# Redesigning a nanobody against FliJ, one question at a time

The target is the flagellar export protein FliJ from Castellaniella sp.

Target sequence: MEKTQLDTLLRLKQEDCDQAGERLSALNARRTQAEAQLNQLNAYHQDYRERFQADAGHGLSAAKYANFHRFIATLEGAISQQNKAVAQLDGQVARQRQNWTAERRQLHAYETLQQRQTQQEAEQLQRREQREHDEIAARLLQAKAQER

Starting nanobody sequence: QVQLQESGGGLVQAGGSLRLSCAASGGTSSINAMAWFRQAPGKAREFAAGIMLSVSVTDYEDSVKGRFTISRDNAKNTMYLQMNSLKPEDTAVYYCAAGRDWSLFLDPRPGEADYWGKGTQVTVSS

Every structure and every verdict on binding here comes from computation; none has been measured in an experiment.

## 1. W102F/P108G

Q: Would W102F/P108G be considered an affinity-maturing change?

A: No, predicted affinity stays flat, so the starting design remains the best design so far. Both edits sit in CDR3. Trp102 has no steady contact with the target, whereas Phe102 packs against target Tyr44. Pro108 only brushes target Asn67, and Gly108 loses even that. Elsewhere, the binder's Met52 gains packing on target Phe71 and Ser54 gains a hydrogen bond to target Tyr44, but Val55 loses its backbone hydrogen bond to target Gln37 and Ser103 its hydrogen bond to target Arg51. The gains and losses plausibly cancel.

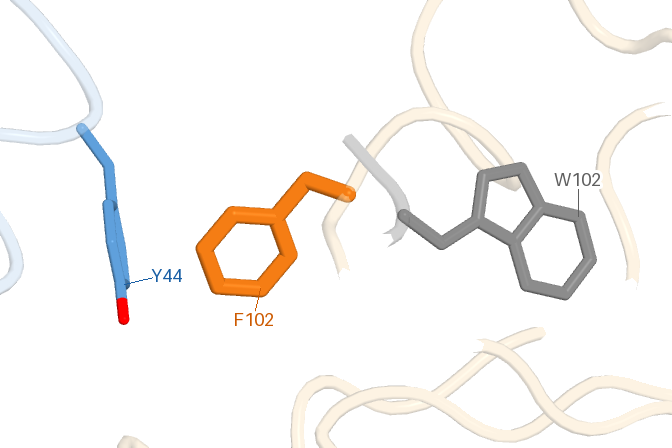
W102F beside target Tyr44, with the old binder laid onto the new pose: old side chain gray, new one orange, target residues blue. Each close-up shows one of several predicted models, with close polar atoms joined by dashes; some don't hold up in repeat predictions, and the text doesn't count them.

## 2. D59E/D101E/F105Y

Q: What consequence does D59E/D101E/F105Y have for the binding of the binder to the target?

A: Binding is predicted to become weaker, and the starting design stays in place. In it, Asp59 (CDR2) forms a salt bridge with target Arg70 and packs on target Phe71, Asp101 (CDR3) forms a salt bridge with target Arg51, and Phe105 (CDR3) packs on target Phe71. The variant has no reliable modelled pose, so its new contacts are unknown. Glutamate keeps the negative charge but is longer, and tyrosine adds a polar hydroxyl to an aromatic ring; perhaps these contacts tolerate little change in size or polarity. Which edit does the harm can't be told.

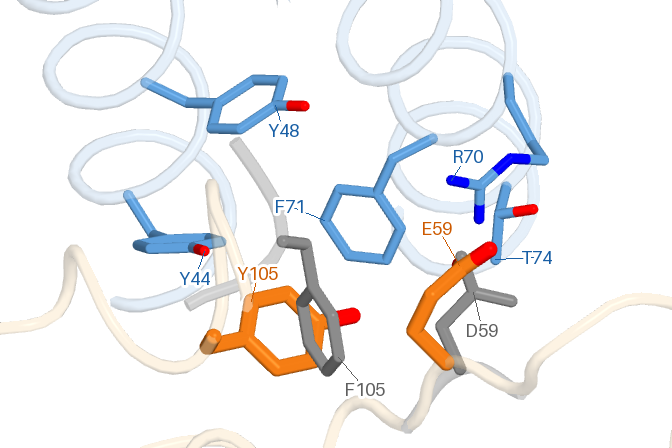
F105Y and D59E near target Tyr44, Tyr48, Arg70, Phe71 and Thr74, with the variant laid onto the earlier design's pose.

## 3. M52V/V57A/D107S

Q: Does the M52V/V57A/D107S variant hold on to the target more tightly?

A: Seemingly not; its predicted grip loosens, and the starting design is kept. Two edits are in CDR2, where Met52 packs on target Tyr44 and Val57 on target Phe71. The third is in CDR3, where Asp107 forms a salt bridge with target Lys64. The model settles on no dependable pose for the variant. A likely reason is that valine and alanine offer less hydrophobic surface than the residues they replace, while serine has no charge to pair with lysine. The three effects can't be separated.

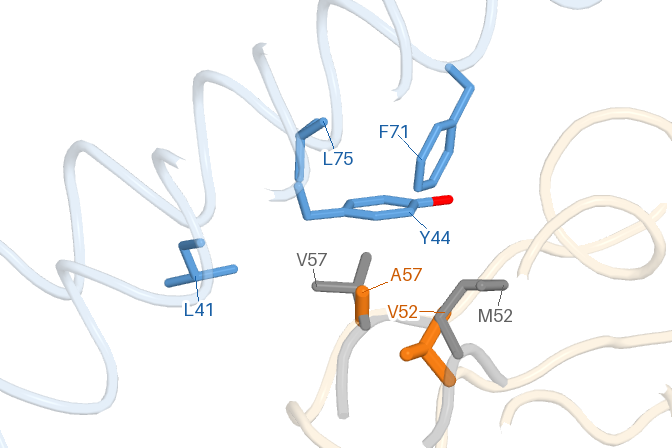
V57A and M52V near target Leu41, Tyr44, Phe71 and Leu75, with the variant laid onto the earlier design's pose.

## 4. V57I/D101N/L106V

Q: Does the V57I/D101N/L106V variant outperform the best design so far at binding?

A: No, it is predicted to underperform, and the starting design stands. Val57 (CDR2) packs on target Phe71, and Asp101 (CDR3) pairs with target Arg51. Leu106 (CDR3) packs among target Tyr48, Arg51, Phe52 and Phe68, and its backbone hydrogen-bonds to target Asn67. No trustworthy pose shows what replaces these contacts. The clearest chemical loss is at 101, since asparagine is close to aspartate in size but carries no charge for the arginine. That is an inference, and the two hydrophobic swaps may matter too.

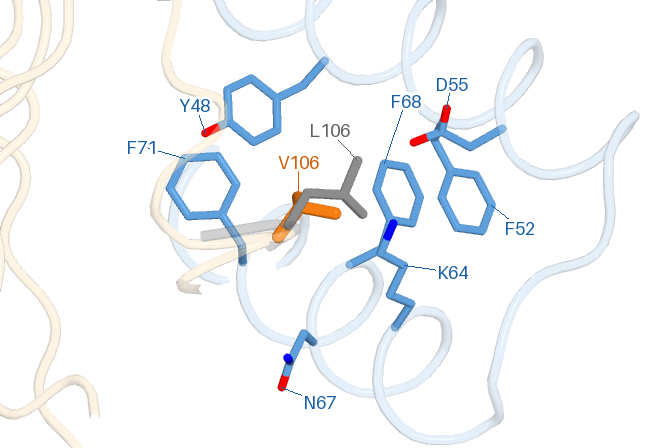
L106V near target Tyr48, Phe52, Asp55, Lys64, Asn67, Phe68 and Phe71.

## 5. T58V/S103R/D107S

Q: Does T58V/S103R/D107S make this binder a better binder?

A: No, it's predicted to be no different, and the starting design carries on. In CDR2, Thr58 lightly touches target Phe71 and Thr74; Val58 touches only Thr74. In CDR3, Ser103 gives up its hydrogen bond to target Arg51 and becomes an arginine close to that like charge, while Ser107 loses the salt bridge to target Lys64. Asp101 also loses its salt bridge with Arg51, Val57 its packing on Phe71, and Val55 its backbone hydrogen bond to Gln37. In return, Met52 packs on Phe71, Ser54 hydrogen-bonds to Gln40, and Trp102 packs on Tyr44. These new contacts may make up for the lost charge pairs, though the list alone would suggest a poorer result.

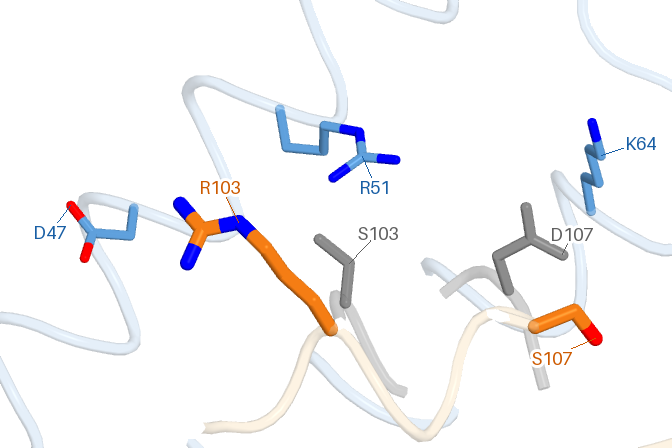
S103R and D107S near target Asp47, Arg51 and Lys64.

## 6. I31L/S103M

Q: Say what I31L/S103M does to the interaction with the target.

A: Nothing notable; the interaction is predicted to hold, and the starting design remains the reference. Residue 31, in CDR1, has no steady target contact as either isoleucine or leucine. In CDR3, Ser103 swaps a hydrogen bond to target Arg51 for methionine's packing against target Tyr44, Asp47, Tyr48 and Arg51. Val55 loses its backbone hydrogen bond to target Gln37. The added hydrophobic packing probably only balances the polar contacts given up.

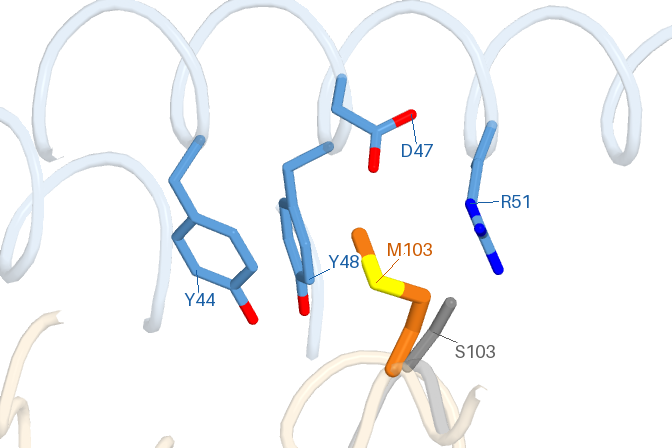
S103M near target Tyr44, Asp47, Tyr48 and Arg51.

## 7. S54L/F105L

Q: Would S54L/F105L be considered an affinity-maturing change?

A: No, it is predicted to erode affinity, and the starting design is retained. Ser54, in CDR2, grazes target Gln37 and Gln40. Phe105, in CDR3, packs on target Phe71. The variant's pose is too uncertain to read new contacts from. Leucine at 54 puts a greasy side chain near two polar glutamines, and leucine at 105 removes an aromatic ring that faces another; either could contribute, and the trial doesn't say which.

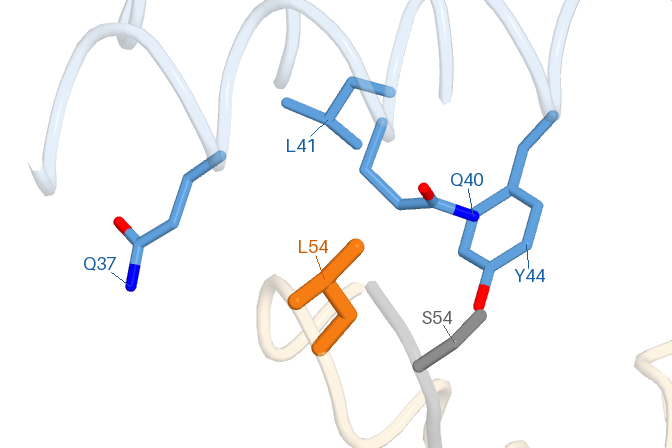
S54L near target Gln37, Gln40, Leu41 and Tyr44.

## 8. S54Y/L106V/P108G

Q: What consequence does S54Y/L106V/P108G have for the binding of the binder to the target?

A: Binding is predicted to become stronger, so all three edits are carried forward in a new best design so far. Tyr54 (CDR2) still only grazes target Gln37. Val106 (CDR3) packs on target Tyr48 and Phe71 and keeps the backbone hydrogen bond to target Asn67, though it loses other packing. Gly108 (CDR3) brushes Asn67 much as proline does. The clearer gains are at unedited residues: Trp102 now packs on target Tyr44 and Asp47, and Val55 on Gln37. Val55's backbone hydrogen bond to Gln37, Ser103's hydrogen bond to Arg51 and Asp107's packing on Lys64 are lost. The new aromatic packing by Trp102 may account for the gain, but no single edit can be credited.

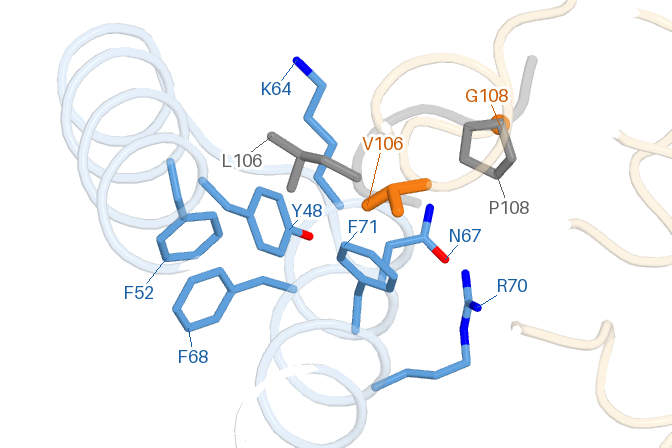
L106V and P108G near target Tyr48, Phe52, Lys64, Asn67, Phe68, Arg70 and Phe71.

## 9. Y54L/S103D

Q: Does the Y54L/S103D variant hold on to the target more tightly?

A: Seemingly not; its grip is predicted to loosen greatly, and the design with Tyr54 and Ser103 is kept. Tyr54 (CDR2) lightly touches target Gln37, and Ser103 (CDR3) lightly touches target Arg51. The variant yields no pose worth trusting. Leucine loses tyrosine's hydroxyl near a polar part of the target, a plausible cost. Aspartate beside an arginine might look favorable, so the contacts don't explain why the drop is so large.

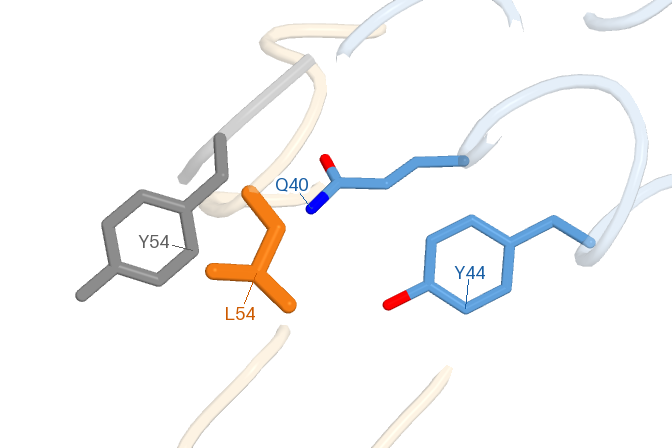
Y54L near target Gln40 and Tyr44.

## 10. N32Q/V106A/D107Y

Q: Does the N32Q/V106A/D107Y variant outperform the best design so far at binding?

A: No, it is predicted to underperform, and none of its edits is kept. Some contacts do improve: in CDR1, Gln32 hydrogen-bonds to target Tyr44, which Asn32 only grazes, and in CDR3, Tyr107 packs on target Tyr48, where Asp107 merely brushes Asn67. Met52 also gains packing on Phe71. Against that, Ala106 (CDR3) loses the packing on Tyr48, keeps that on Phe71, and trades a backbone hydrogen bond to Asn67 for one to Arg70. Asp59 stops packing on Phe71. Alanine's smaller hydrophobic surface is a possible cause, but the mixed contacts don't settle it.

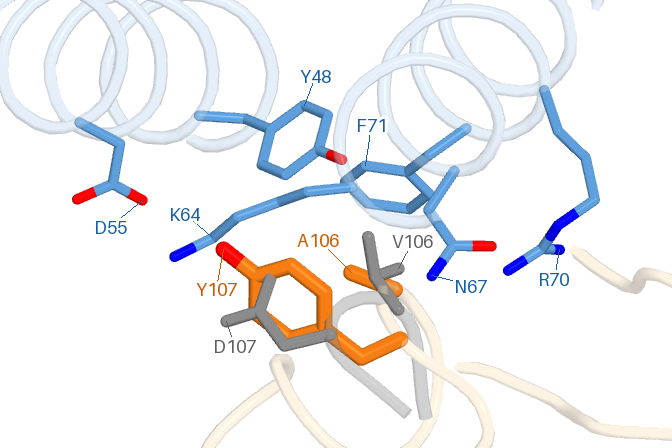
V106A and D107Y near target Tyr48, Asp55, Lys64, Asn67, Arg70 and Phe71.

## 11. V57F/S103N/G108R

Q: Does V57F/S103N/G108R make this binder a better binder?

A: No, a much worse one by prediction, and the best design so far is unchanged. Val57 (CDR2) packs on target Phe71, while Ser103 and Gly108 (both CDR3) make only light contact, with target Arg51 and Asn67 respectively. No believable pose emerges for the variant. All three replacements are larger, and arginine also adds positive charge to a loop that faces target lysine and arginine. Crowding or repulsion could be at work, but the blame can't be divided.

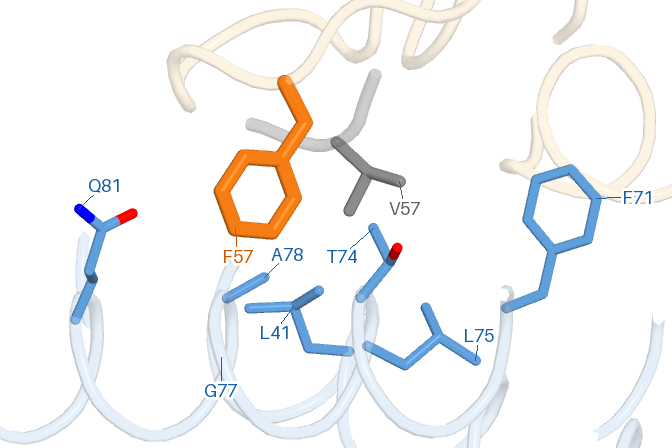
V57F near target Leu41, Phe71, Thr74, Leu75, Gly77, Ala78 and Gln81.

## 12. N32I/V57I/D59Y

Q: Say what N32I/V57I/D59Y does to the interaction with the target.

A: It is predicted to loosen the interaction badly, and the best design so far stays as it is. Asn32 (CDR1) grazes target Tyr44. In CDR2, Val57 packs on target Phe71, and Asp59 both packs there and forms a salt bridge with target Arg70. The variant's pose can't be relied on. Tyrosine has no negative charge to offer Arg70, which is the simplest likely reason, although the other two edits may share in the loss.

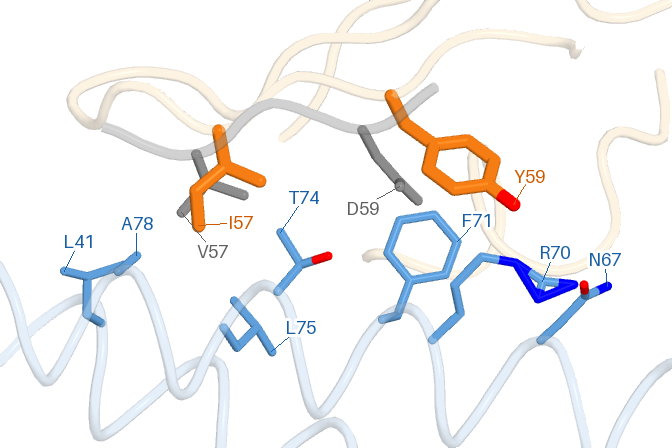
V57I and D59Y near target Leu41, Asn67, Arg70, Phe71, Thr74, Leu75 and Ala78.

## 13. S56G/W102Y

Q: Would S56G/W102Y be considered an affinity-maturing change?

A: No, it is predicted to erode affinity severely, and both original residues are kept. Ser56 (CDR2) barely reaches target Ala78. Trp102 (CDR3) is far busier, packing on target Tyr44, Asp47, Tyr48, Arg51 and Phe71 and hydrogen-bonding to Asp47. The model finds no secure pose for the variant. Tyrosine is aromatic too, but smaller, so it may cover less of this patch. The trial doesn't show how much S56G adds.

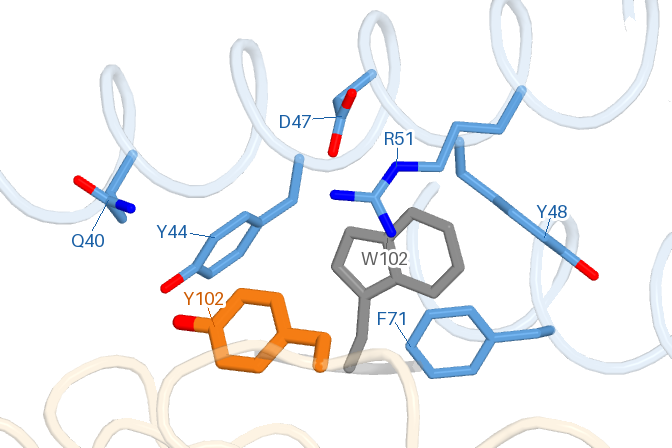
W102Y near target Gln40, Tyr44, Asp47, Tyr48, Arg51 and Phe71, with the variant laid onto the earlier design's pose.

## 14. D101R/F105S

Q: What consequence does D101R/F105S have for the binding of the binder to the target?

A: Binding is predicted to become much weaker, so neither edit is adopted. Both are in CDR3. Asp101 forms a salt bridge with target Arg51, despite lying close to the like charge of target Asp47, and Phe105 packs on target Phe71. The variant's pose is left unresolved. Arginine probably repels Arg51 where aspartate attracts it, and serine lacks the aromatic ring that meets Phe71. Either loss could be serious, and they come together here.

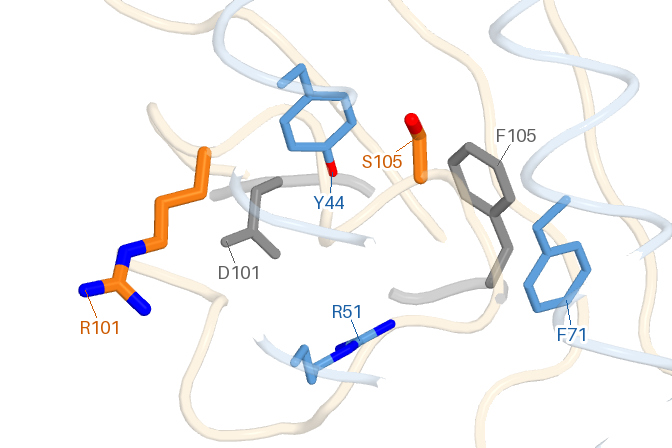
D101R and F105S near target Tyr44, Arg51 and Phe71.

## 15. W102F/R109G

Q: Does the W102F/R109G variant hold on to the target more tightly?

A: Seemingly yes, by prediction, and both edits enter the best design so far. They lie in CDR3. Phe102 keeps the packing on target Tyr44, Tyr48 and Phe71, gives up Trp102's contacts with target Asp47 and Arg51, and gains a backbone hydrogen bond to Tyr48. Arg109 sits near the like charge of target Lys64, and Gly109 has no steady contact. Removing that repulsion may help, but the trial doesn't separate it from the change at 102.

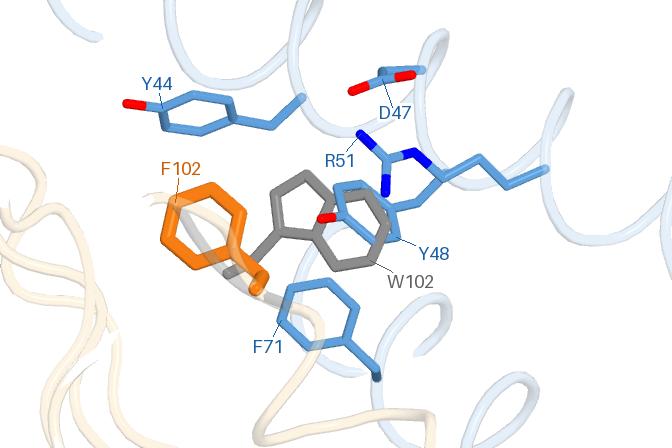
W102F near target Tyr44, Asp47, Tyr48, Arg51 and Phe71.

## 16. F102I/V106H

Q: Does the F102I/V106H variant outperform the best design so far at binding?

A: No, it is predicted to underperform by a wide margin, and Phe102 and Val106 remain. Both belong to CDR3. Phe102 packs on target Tyr44, Tyr48 and Phe71, and Val106 on target Tyr48, Phe68 and Phe71; each also makes a backbone hydrogen bond, to Tyr48 and Asn67 respectively. No solid pose is available for the variant. Isoleucine lacks an aromatic ring and histidine is more polar than valine, so both edits probably suit this aromatic surface less well.

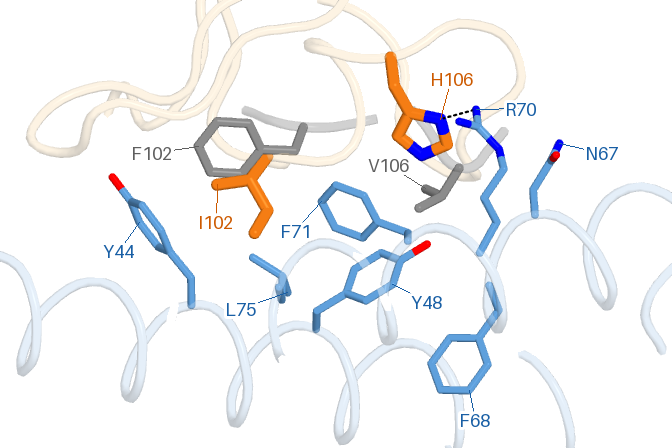
F102I and V106H near target Tyr44, Tyr48, Asn67, Phe68, Arg70, Phe71 and Leu75.

## 17. F102Y/S103G/V106L

Q: Does F102Y/S103G/V106L make this binder a better binder?

A: No, a worse one by prediction, and the best design so far keeps its CDR3. Tyr102 actually adds contacts: it packs on target Asp47 and Arg51 as well as Tyr44, Tyr48 and Phe71, and its side chain hydrogen-bonds to Asp47 and to the backbone of Tyr48. Gly103 still brushes Arg51 but not Tyr48. Leu106 keeps the backbone hydrogen bond to Asn67 yet loses valine's packing on Tyr48, Phe68 and Phe71. Asp107 gains packing on Lys64. The lost hydrophobic packing at 106 may outweigh the gains, though that is only an inference.

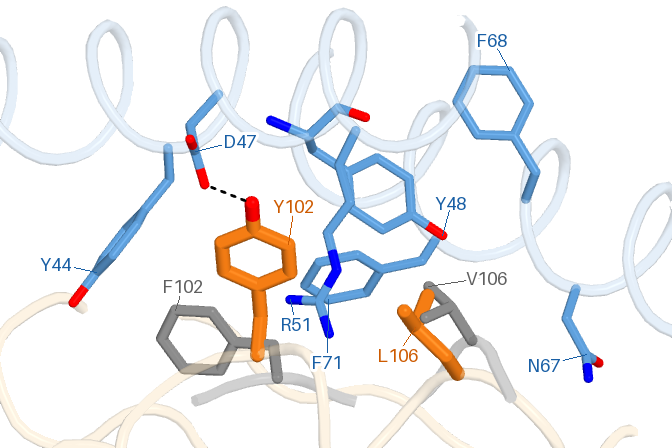
F102Y and V106L near target Tyr44, Asp47, Tyr48, Arg51, Asn67, Phe68 and Phe71.

## 18. T28I/Y54T/P110G

Q: Say what T28I/Y54T/P110G does to the interaction with the target.

A: It is predicted to tighten the interaction, and all three edits are carried forward. Residues 28 (CDR1) and 110 (CDR3) have no steady target contact before or after. In CDR2, Tyr54 only grazes target Gln37 and Gln40, while Thr54 hydrogen-bonds to target Tyr44. Ser103 also gains a backbone hydrogen bond to target Tyr48. A small polar side chain may suit position 54, but the contacts can't rule out a contribution from the other two edits.

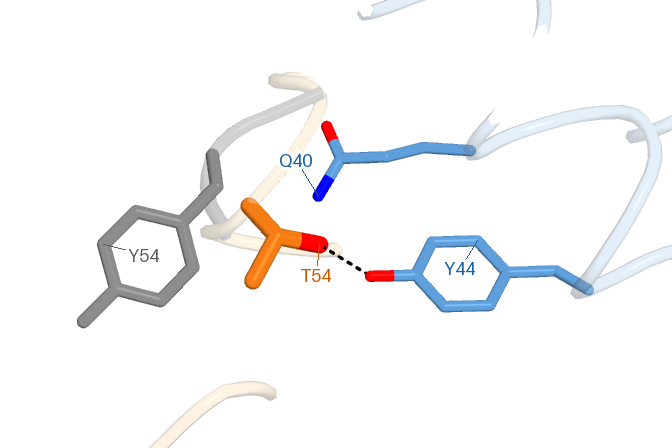
Y54T near target Gln40 and Tyr44.

## The overall best design

The last variant is the overall best, and it is predicted to bind far better than the starting design. Relative to that start, it carries T28I/S54T/W102F/L106V/P108G/R109G/P110G.

Final nanobody sequence: QVQLQESGGGLVQAGGSLRLSCAASGGISSINAMAWFRQAPGKAREFAAGIMLTVSVTDYEDSVKGRFTISRDNAKNTMYLQMNSLKPEDTAVYYCAAGRDFSLFVDGGGGEADYWGKGTQVTVSS

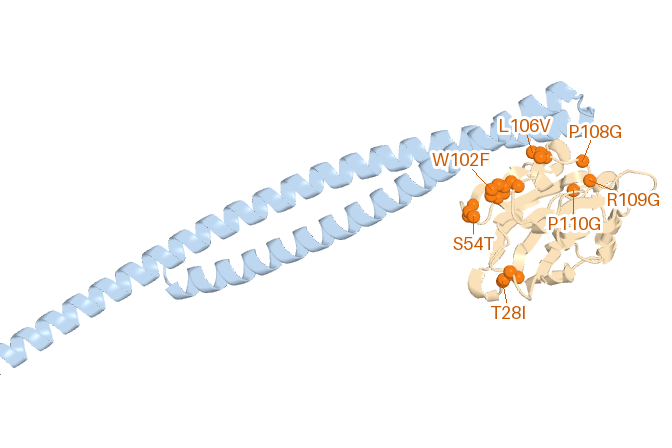
The whole final complex, with the target pale blue, the binder pale orange, and the side chains that differ from the start shown as orange spheres.

## What this target wants from a binder

Every variant here combines edits, so these lessons are what the predictions favor, not isolated effects.

The target offers an aromatic, hydrophobic patch, centered on its Tyr44, Tyr48 and Phe71, edged by positive charges at Arg51, Lys64 and Arg70. The predictions favor matching both features.

For the patch, keep hydrophobic side chains at binder positions 52, 55, 57, 102, 105 and 106. Phenylalanine is favored at 102 in the final setting, though the same swap is neutral in the starting design. Valine at 106 appears in both a losing and a winning combination, so its value may depend on its neighbors. At 57, alanine, isoleucine and phenylalanine all appear only in losing company, as do tyrosine, leucine and serine at 105.

For the charges, keep aspartate at 59 and 101, which pair with Arg70 and Arg51. Even glutamate falls in a losing combination. Asp107 pairs with Lys64 in the final model, but its loss is tolerated in one variant, so it looks less strict.

At 54, threonine is favored and leucine is best avoided. Serine at 103 is a sound choice; arginine and methionine there are neutral in the starting design, while aspartate, asparagine and glycine occur only in weaker variants.

Finally, be wary of adding positive charge near Arg51 and Lys64. Arginine at 101 or 108 accompanies large losses, and removing it from 109 accompanies a gain, although arginine at 103 shows the rule isn't absolute.